Side-chain changes in a minibinder for thiamine-phosphate synthase

The target is thiamine-phosphate synthase from Chromobacterium violaceum.

Target sequence: MPPRVEGLYAVTPDGLDDARLFALAAAALAGGARALQYRDKSGDAGRRLRQAAELQRLCRAHGALFIVNDDVELAERIGADGVHLGRDDGDIAAARRRLGADAVIGASCYDRIELARAALAAGASYVAFGAVFPSRTKPHAAAAPLSLFADAAALGANAVAIGGIAAGNAGRAVEAGADAIAVIGGLFDADDTAAAARALAGWFGAR

Starting binder sequence: DSEEKRRAFRKFAIKFVKKLQKERREAGALARSVPFLVKQMLEKYAEFKKEFPNATDEDYVGFVDIFDEVSAEL

The two are predicted to dock like this:
């Protein structure tokens, strides 16, 4: 069975060099992130391969899950714990077949519980709803109501909140029933990433 | 060839793992710090490229796998 994604789920910013990426990821993990998603849209295959391999090891050292965004081949090549996939439900079943029964496979479900049902039926192990709060980087993204997390709980789904999450609003998503909060800017744009991670992870307590 | 390359990577990994372990012992409590961890991560890639300047990024992933195996044995 795939492990659940719970707690602080750090998602890396695009385009960082190794030194900055590793320092920020290590700080997030030291602060309590229980999962890390590698997300790089640069198109530099060598860089992506190198960075993913090192982040995988870093996550393993902290007992955290390492998730690759979109790229099933990369995840398989480095032995990542799983992948996160966009809107294409067909890709989910193929990813499940390729990565096996124990891999974490996440699906973007935006503001629609019907997408979550379809993703789970196709073999996803967690579903993500977002944007739960307004985001500077995606100001036109559809709003995902926090009531979706009660709906996801009724399905028995492992549900992740994403979009616009920072220290000031994270509690609302957790109180609504999100099993995990996925954070990019609210974590990695902070002056002290480890402190930001502690604050965000603290909402999940001793679980 | 592929087998010769793997053997060379393993020989280097054994040497390098021992070096990193020694550095951690000498650093004491600081070895658990984020700056120290990141320093060793960057050192690993830099030293690999110095030893194998023509190696590809795919070669590096293979080396990381071998590094893990050696670390578990030592």
């Amino acid at each position: 069975m795939p492990p659940r994604v719970e707690g602080l789920y750090a998602v890396t910013p695009d385009g960082l060099d190794d030194a900055r990426l590793f320092a920020l990821a290590a700080a997030a993990l030291a602060g309590g992130a229980r999962a890390l998603q590698y997300r790089d849209k640069s198109g530099d295959a060598g860089r992506r391969l190198r960075q993913a391999a090192e982040l995988q090891r870093l996550c393993r050292a902290h007992g955290a899950l390492f998730i690759v965004n979109d790229d099933v081949e990369l995840a398989e090549r480095i032995g990542a714990d799983g992948v996160h996939l966009g809107r294409d439900d067909g890709d989910i079943a193929a990813a499940r077949r390729r990565l096996g029964a124990d891999a974490v496979i996440g699906a973007s479900c935006y503001d629609r519980i019907e997408l979550a049902r379809a993703a789970l039926a196709a073999g996803a192990s967690y579903v993500a709803f977002g944007a739960v709060f307004p985001s500077r980087t995606k100001p036109h993204a559809a709003a995902a109501p926090l009531s979706l997390f009660a709906d996801a709980a009724a399905l028995g789904a492992n549900a992740v909140a994403i979009g616009g999450i920072a220290a000031g609003n994270a509690g609302r998503a957790v109180e609504a029933g999100a099993d995990a909060i996925a954070v990019i800017g609210g974590l990695f744009d902070a002056d002290d990433t480890a402190a930001a991670a502690r604050a965000l992870a603290g909402w999940f307590g001793a679980r | 060839d592929s087998e010769e390359k793997r053997r060379a990577f393993r020989k280097f990994a054994i040497k390098f793992v021992k070096k990193l372990q020694k550095e951690r012992r000498e650093a004491g409590a600081l070895a658990r710090s984020v700056p120290f961890l990141v320093k060793q991560m960057l050192e690993k890639y830099a030293e690999f490229k110095k030893e194998f300047p023509n190696a590809t990024d795919e070669d590096y992933v293979g080396f990381v796998d071998i590094f893990d195996e050696v670390s578990a044995e030592l």

All structures and shifts in binding described here come from calculation, and none has been measured.

The first variant, Y45W, enlarges Tyr45 in the binder's second helix, a residue that rests against target Arg50. The result is a large predicted loss. The calculation can no longer place the binder on the target with confidence, so no contacts can be assigned to the tryptophan. Its double ring may be too bulky for the space beside the arginine, and Tyr45 is retained.

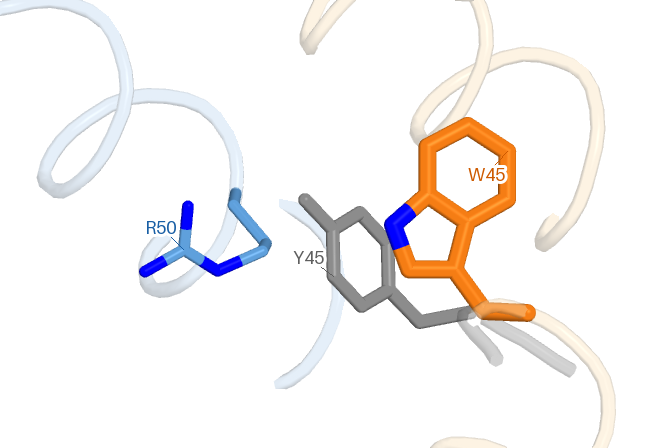
Y45W beside target Arg50, with the old side chain in gray, the new one in orange and the target in blue. Dashes in these pictures mark polar contacts in a single prediction; the discussion ignores those that don't recur across predictions.

In the binder's third helix, D57E lengthens Asp57, which lies against target Gly46 and forms a salt bridge with target Arg50. Predicted binding is improved. Glutamate has the same partners, so the contacts alone do not explain the gain, although an extra methylene may let the carboxylate meet the arginine with less strain. This variant becomes the parent sequence, the best design so far and the basis for comparison.

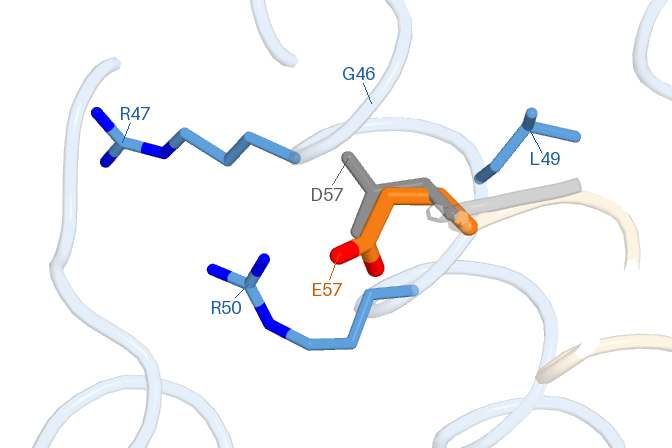
D57E shown with target Gly46, Arg47, Leu49 and Arg50.

L42K puts a positive charge in the second helix, where binder Leu42 contacts Asp18, Ala19 and Phe22 of the target. The modelled interaction gets much weaker. Lysine finds no lasting partner, even with an aspartate nearby, which suggests that the site calls for a nonpolar side chain to cover the alanine and the aromatic ring. The leucine stays.

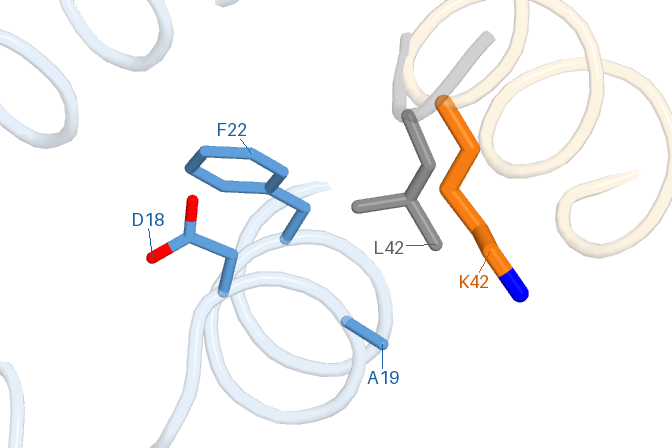
L42K next to target Asp18, Ala19 and Phe22.

Phe67, in the binder's third helix, only grazes target Arg57, and F67Y adds a hydroxyl to its ring. Predicted binding is essentially unchanged. The tyrosine makes the same marginal contact, probably too far toward the edge of the interface for the hydroxyl to matter, and the change is not kept.

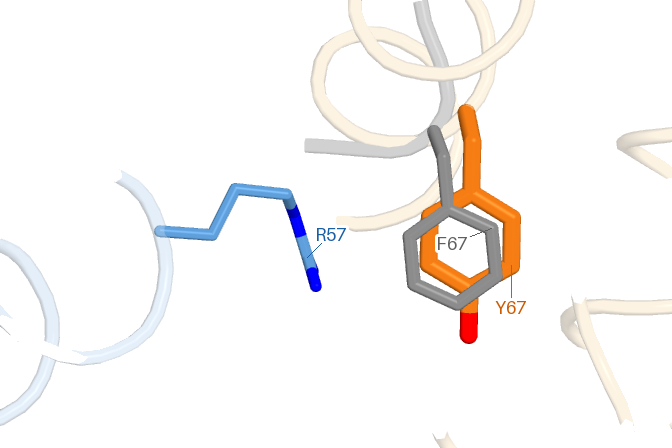
F67Y and the neighboring target Arg57.

E57Q removes the charge from binder Glu57, which touches target Gly46 and pairs with target Arg50, while preserving its length. The calculation shows no clear preference between the two. Glutamine still lies against Gly46 and replaces the salt bridge with a hydrogen bond to Arg50. A polar group with sufficient reach therefore seems to matter more than a formal charge. The parent sequence keeps glutamate.

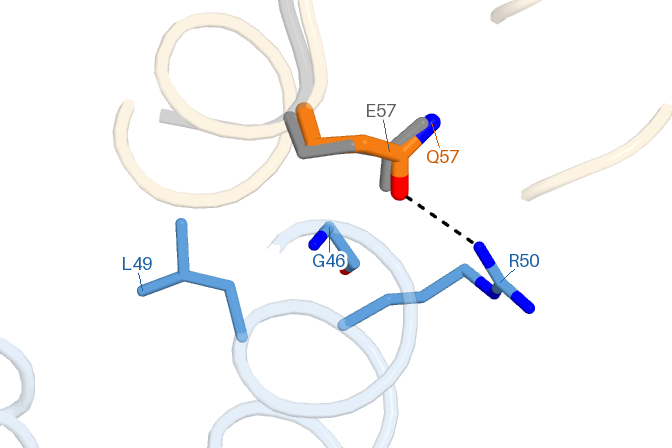
E57Q with Gly46, Leu49 and Arg50 of the target.

With V34Y, an aromatic ring replaces Val34 of the binder's second helix, which sits on target Ala23 and Ala26. The modelled interaction is about as strong as before. Tyrosine gives up Ala23, keeps Ala26 and extends to target Ala27, Ala30 and Ala194. Elsewhere, binder Met41 comes against target Glu54, and binder Glu57 adds packing with target Arg50. This alanine-rich surface appears to have room for a larger residue without rewarding it, and valine is retained.

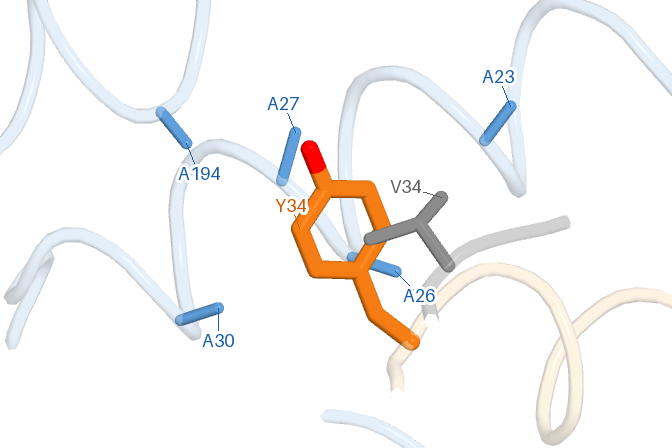
V34Y among target Ala23, Ala26, Ala27, Ala30 and Ala194.

L37I exchanges binder Leu37, a second-helix residue in contact with target Leu58, for its β-branched isomer. This variant is favored by the calculation. Isoleucine itself only brushes Leu58, but Met41, one turn along the binder helix, gains a contact with target Glu54. The benefit may thus be indirect, with the new shape letting neighboring residues settle more closely on the target. L37I joins D57E in the parent sequence.

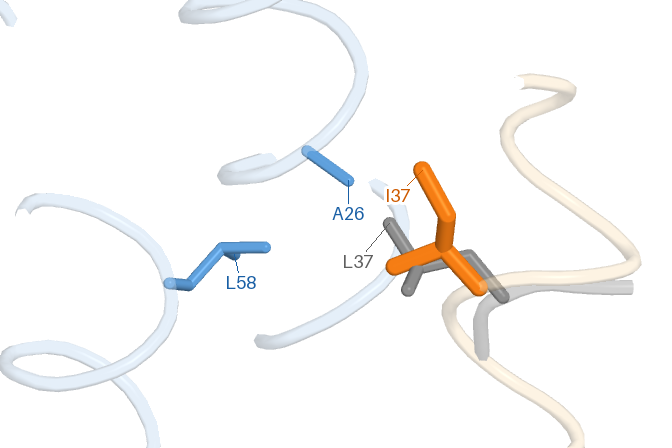
L37I near target Ala26 and Leu58.

Near the end of the binder's third helix, Asp68 lies along target Arg57 and forms a salt bridge with it; D68V makes this position nonpolar. Predicted binding is reduced. Valine still touches the arginine but cannot pair with its guanidinium group, and the missing salt bridge is the likely cost. Aspartate remains in place.

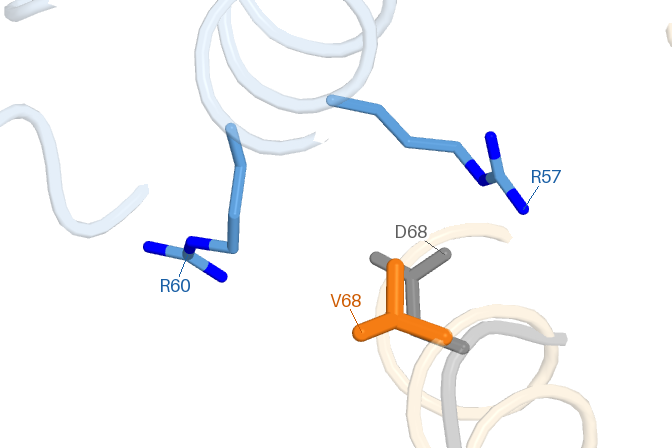
D68V with target Arg57 and Arg60.

I37S substitutes a small polar residue for binder Ile37, whose contact with target Leu58 is slight. A predicted loss follows, and isoleucine is kept. Serine has no stable contact with the target, binder Val34 leaves target Ala23, Ala26 and Ala27, and binder Phe36 now meets target Arg57, Leu58 and Ala61. This rearrangement suggests that nonpolar bulk at position 37 helps set how the second helix lies, even when the residue itself touches little.

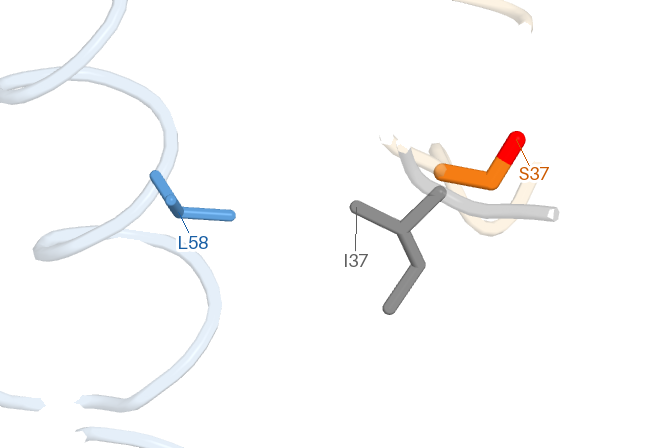
I37S beside target Leu58.

E57H places an imidazole ring where binder Glu57 meets target Gly46 and bridges to target Arg50. The variant is strongly disfavored by the calculation, which yields no reliable arrangement of the complex. Histidine is polar, but its ring is bulkier and less adaptable than the end of a glutamate or glutamine, and it may be unable to fit against the glycine while engaging the arginine. The change is discarded.

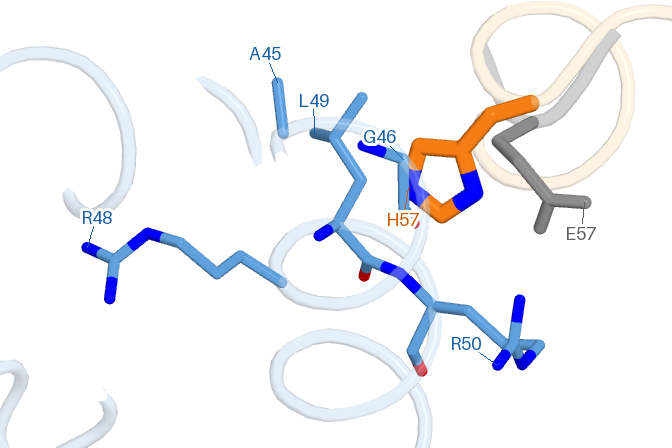
E57H superimposed on the pose of the parent sequence, with target Ala45, Gly46, Arg48, Leu49 and Arg50.

Binder Val61, in the third helix, rests on target Leu49, and V61Q gives it a longer side chain ending in an amide. Predicted binding is sharply reduced. Glutamine still reaches Leu49, but binder Val34 loses target Ala23 and Ala27, and binder Tyr60 loses its packing against target Glu54. A polar group on this nonpolar spot plausibly disturbs the seating of both helices. The parent sequence keeps valine.

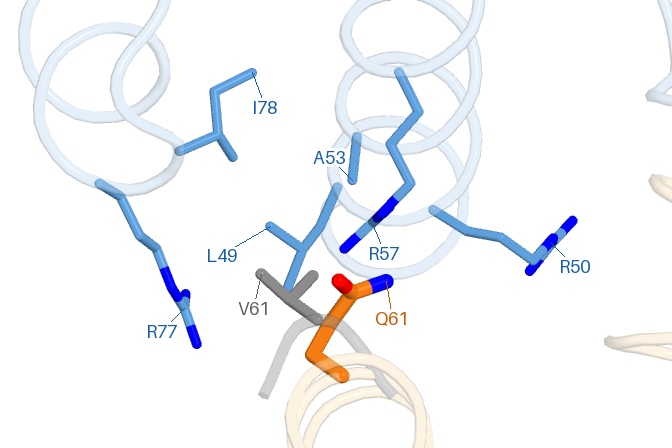
V61Q surrounded by target Leu49, Arg50, Ala53, Arg57, Arg77 and Ile78.

V38F introduces a phenyl ring in the second helix, where binder Val38 fits against target Phe22 and Ala23. The predicted loss is large, and the model settles on no dependable binding geometry. The likeliest reading is that valine already fills the available space and that a ring would hold the helix away from the target. The change is not carried forward.

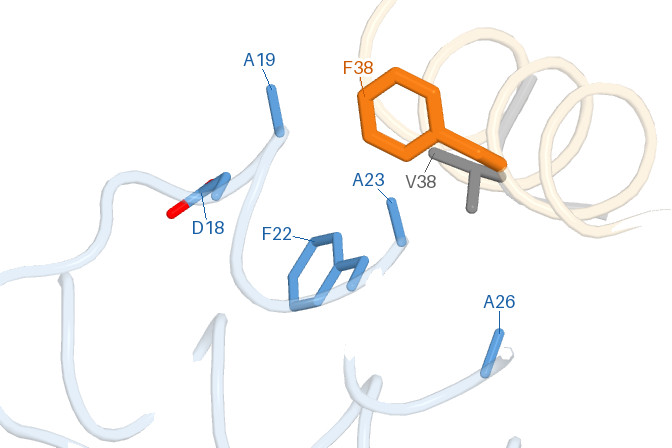
V38F with target Asp18, Ala19, Phe22, Ala23 and Ala26.

In E57L, a hydrocarbon side chain takes the place of binder Glu57, the neighbor of target Gly46 and salt-bridge partner of target Arg50. The modelled interaction gets far weaker. Leucine preserves the contact with Gly46 but offers Arg50 neither a charge nor a hydrogen-bond acceptor. Since neutral glutamine is tolerated, the absence of any polar link to the arginine is the probable cause. Glutamate stays.

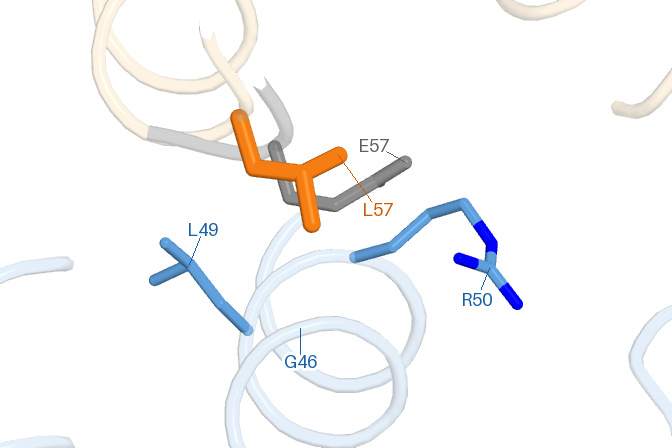
E57L alongside target Gly46, Leu49 and Arg50.

V61I adds one carbon to binder Val61, which contacts target Leu49, and keeps it nonpolar and β-branched. There is neither a clear predicted gain nor a loss. Isoleucine touches the same leucine and picks up no new partner. Taken with V61Q, this suggests that nonpolar character counts for more here than a small difference in size. The parent sequence is left as it is.

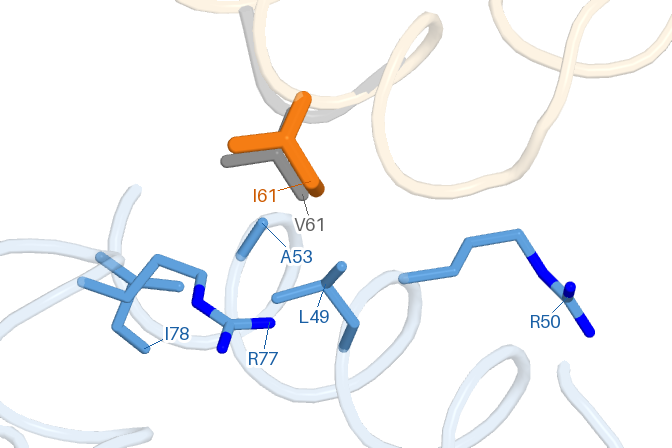
V61I with target Leu49, Arg50, Ala53, Arg77 and Ile78.

One turn further along the third helix, V64L extends binder Val64, which touches target Arg57. The outcome is a predicted gain. Leucine keeps that contact and also reaches target Ala53 and Glu54, while binder Val61 now meets Ala53 and binder Glu58 comes against target Leu49. The longer side chain probably fills a gap between the helices, and leucine's greater helix propensity may also contribute. V64L is added to the parent sequence.

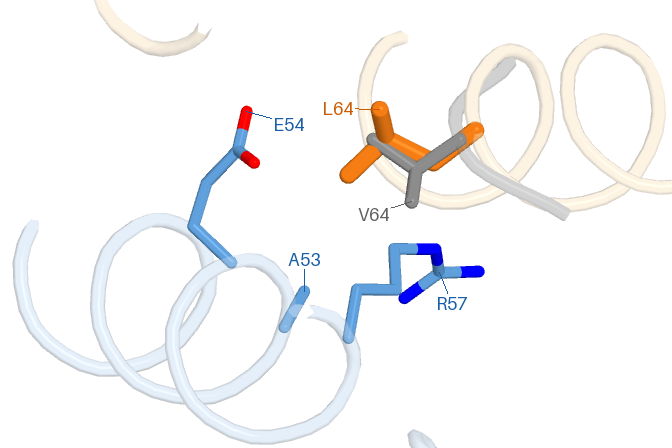
V64L facing target Ala53, Glu54 and Arg57.

E58Y replaces Glu58 of the binder's third helix, which lies against target Leu49 and forms a salt bridge with target Arg77. Predicted binding stays about level. Tyrosine loses the salt bridge but rests against both Leu49 and Arg77, so ring packing may roughly make up for the ion pair. The change is not adopted.

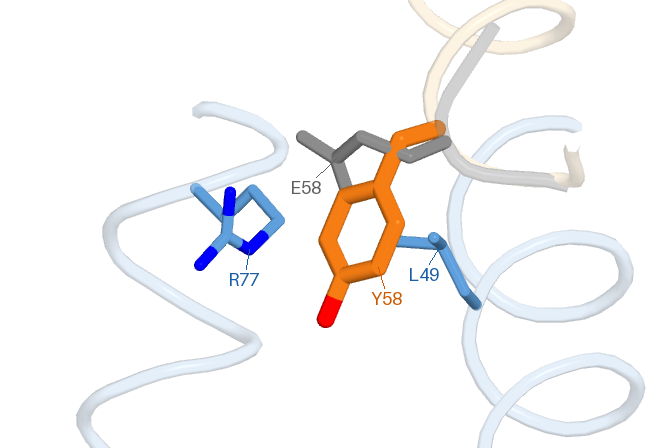
E58Y next to target Leu49 and Arg77.

The best design overall is D57E+L37I+V64L. Its predicted binding is greatly improved over that of the starting sequence, and its interface is modelled with confidence.

Final binder sequence: DSEEKRRAFRKFAIKFVKKLQKERREAGALARSVPFIVKQMLEKYAEFKKEFPNATEEDYVGFLDIFDEVSAEL

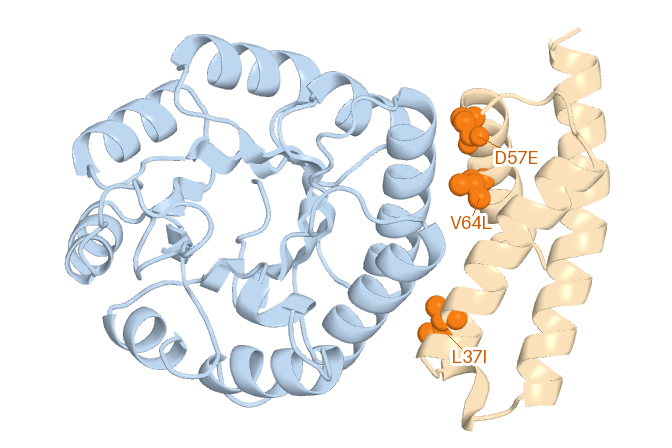
The final complex, with the target in pale blue, the binder in pale orange and the side chains of D57E+L37I+V64L as orange spheres.

Against this target, the predictions favor a binder that combines closely fitted aliphatic side chains with polar partners for the surrounding charges. On the second helix, binder Val34, Val38, Met41 and Leu42 cover a largely nonpolar surface that includes target Ala19, Phe22, Ala23, Ala26, Ala27 and Leu58. A compact residue is preferred at position 38 and a nonpolar one at 42, whereas 34 also accepts tyrosine. Isoleucine is the best of the residues tried at 37, apparently in a supporting role. On the third helix, the calculation favors valine or isoleucine at 61, over target Leu49, and leucine at 64, where it spans target Ala53, Glu54 and Arg57.

Among the target's charged residues, Arg50 is flanked by binder Tyr45 and Tyr60 and is best met by a long, flexible polar residue at binder position 57, either glutamate or glutamine. Target Arg57 pairs with binder Asp65 and Asp68, and the latter also reaches target Arg60. Target Arg77 is served about equally by glutamate or tyrosine at binder position 58. Target Glu54 forms a salt bridge with binder Lys44 and a hydrogen bond with binder Tyr60, although these two positions, like Met41 and Asp65, are not tested by any variant. In the binder, the predictions argue against added aromatic bulk at 38 or 45, polar or charged residues at 37, 42 or 61, histidine or leucine at 57, and a nonpolar replacement for the acid at 68.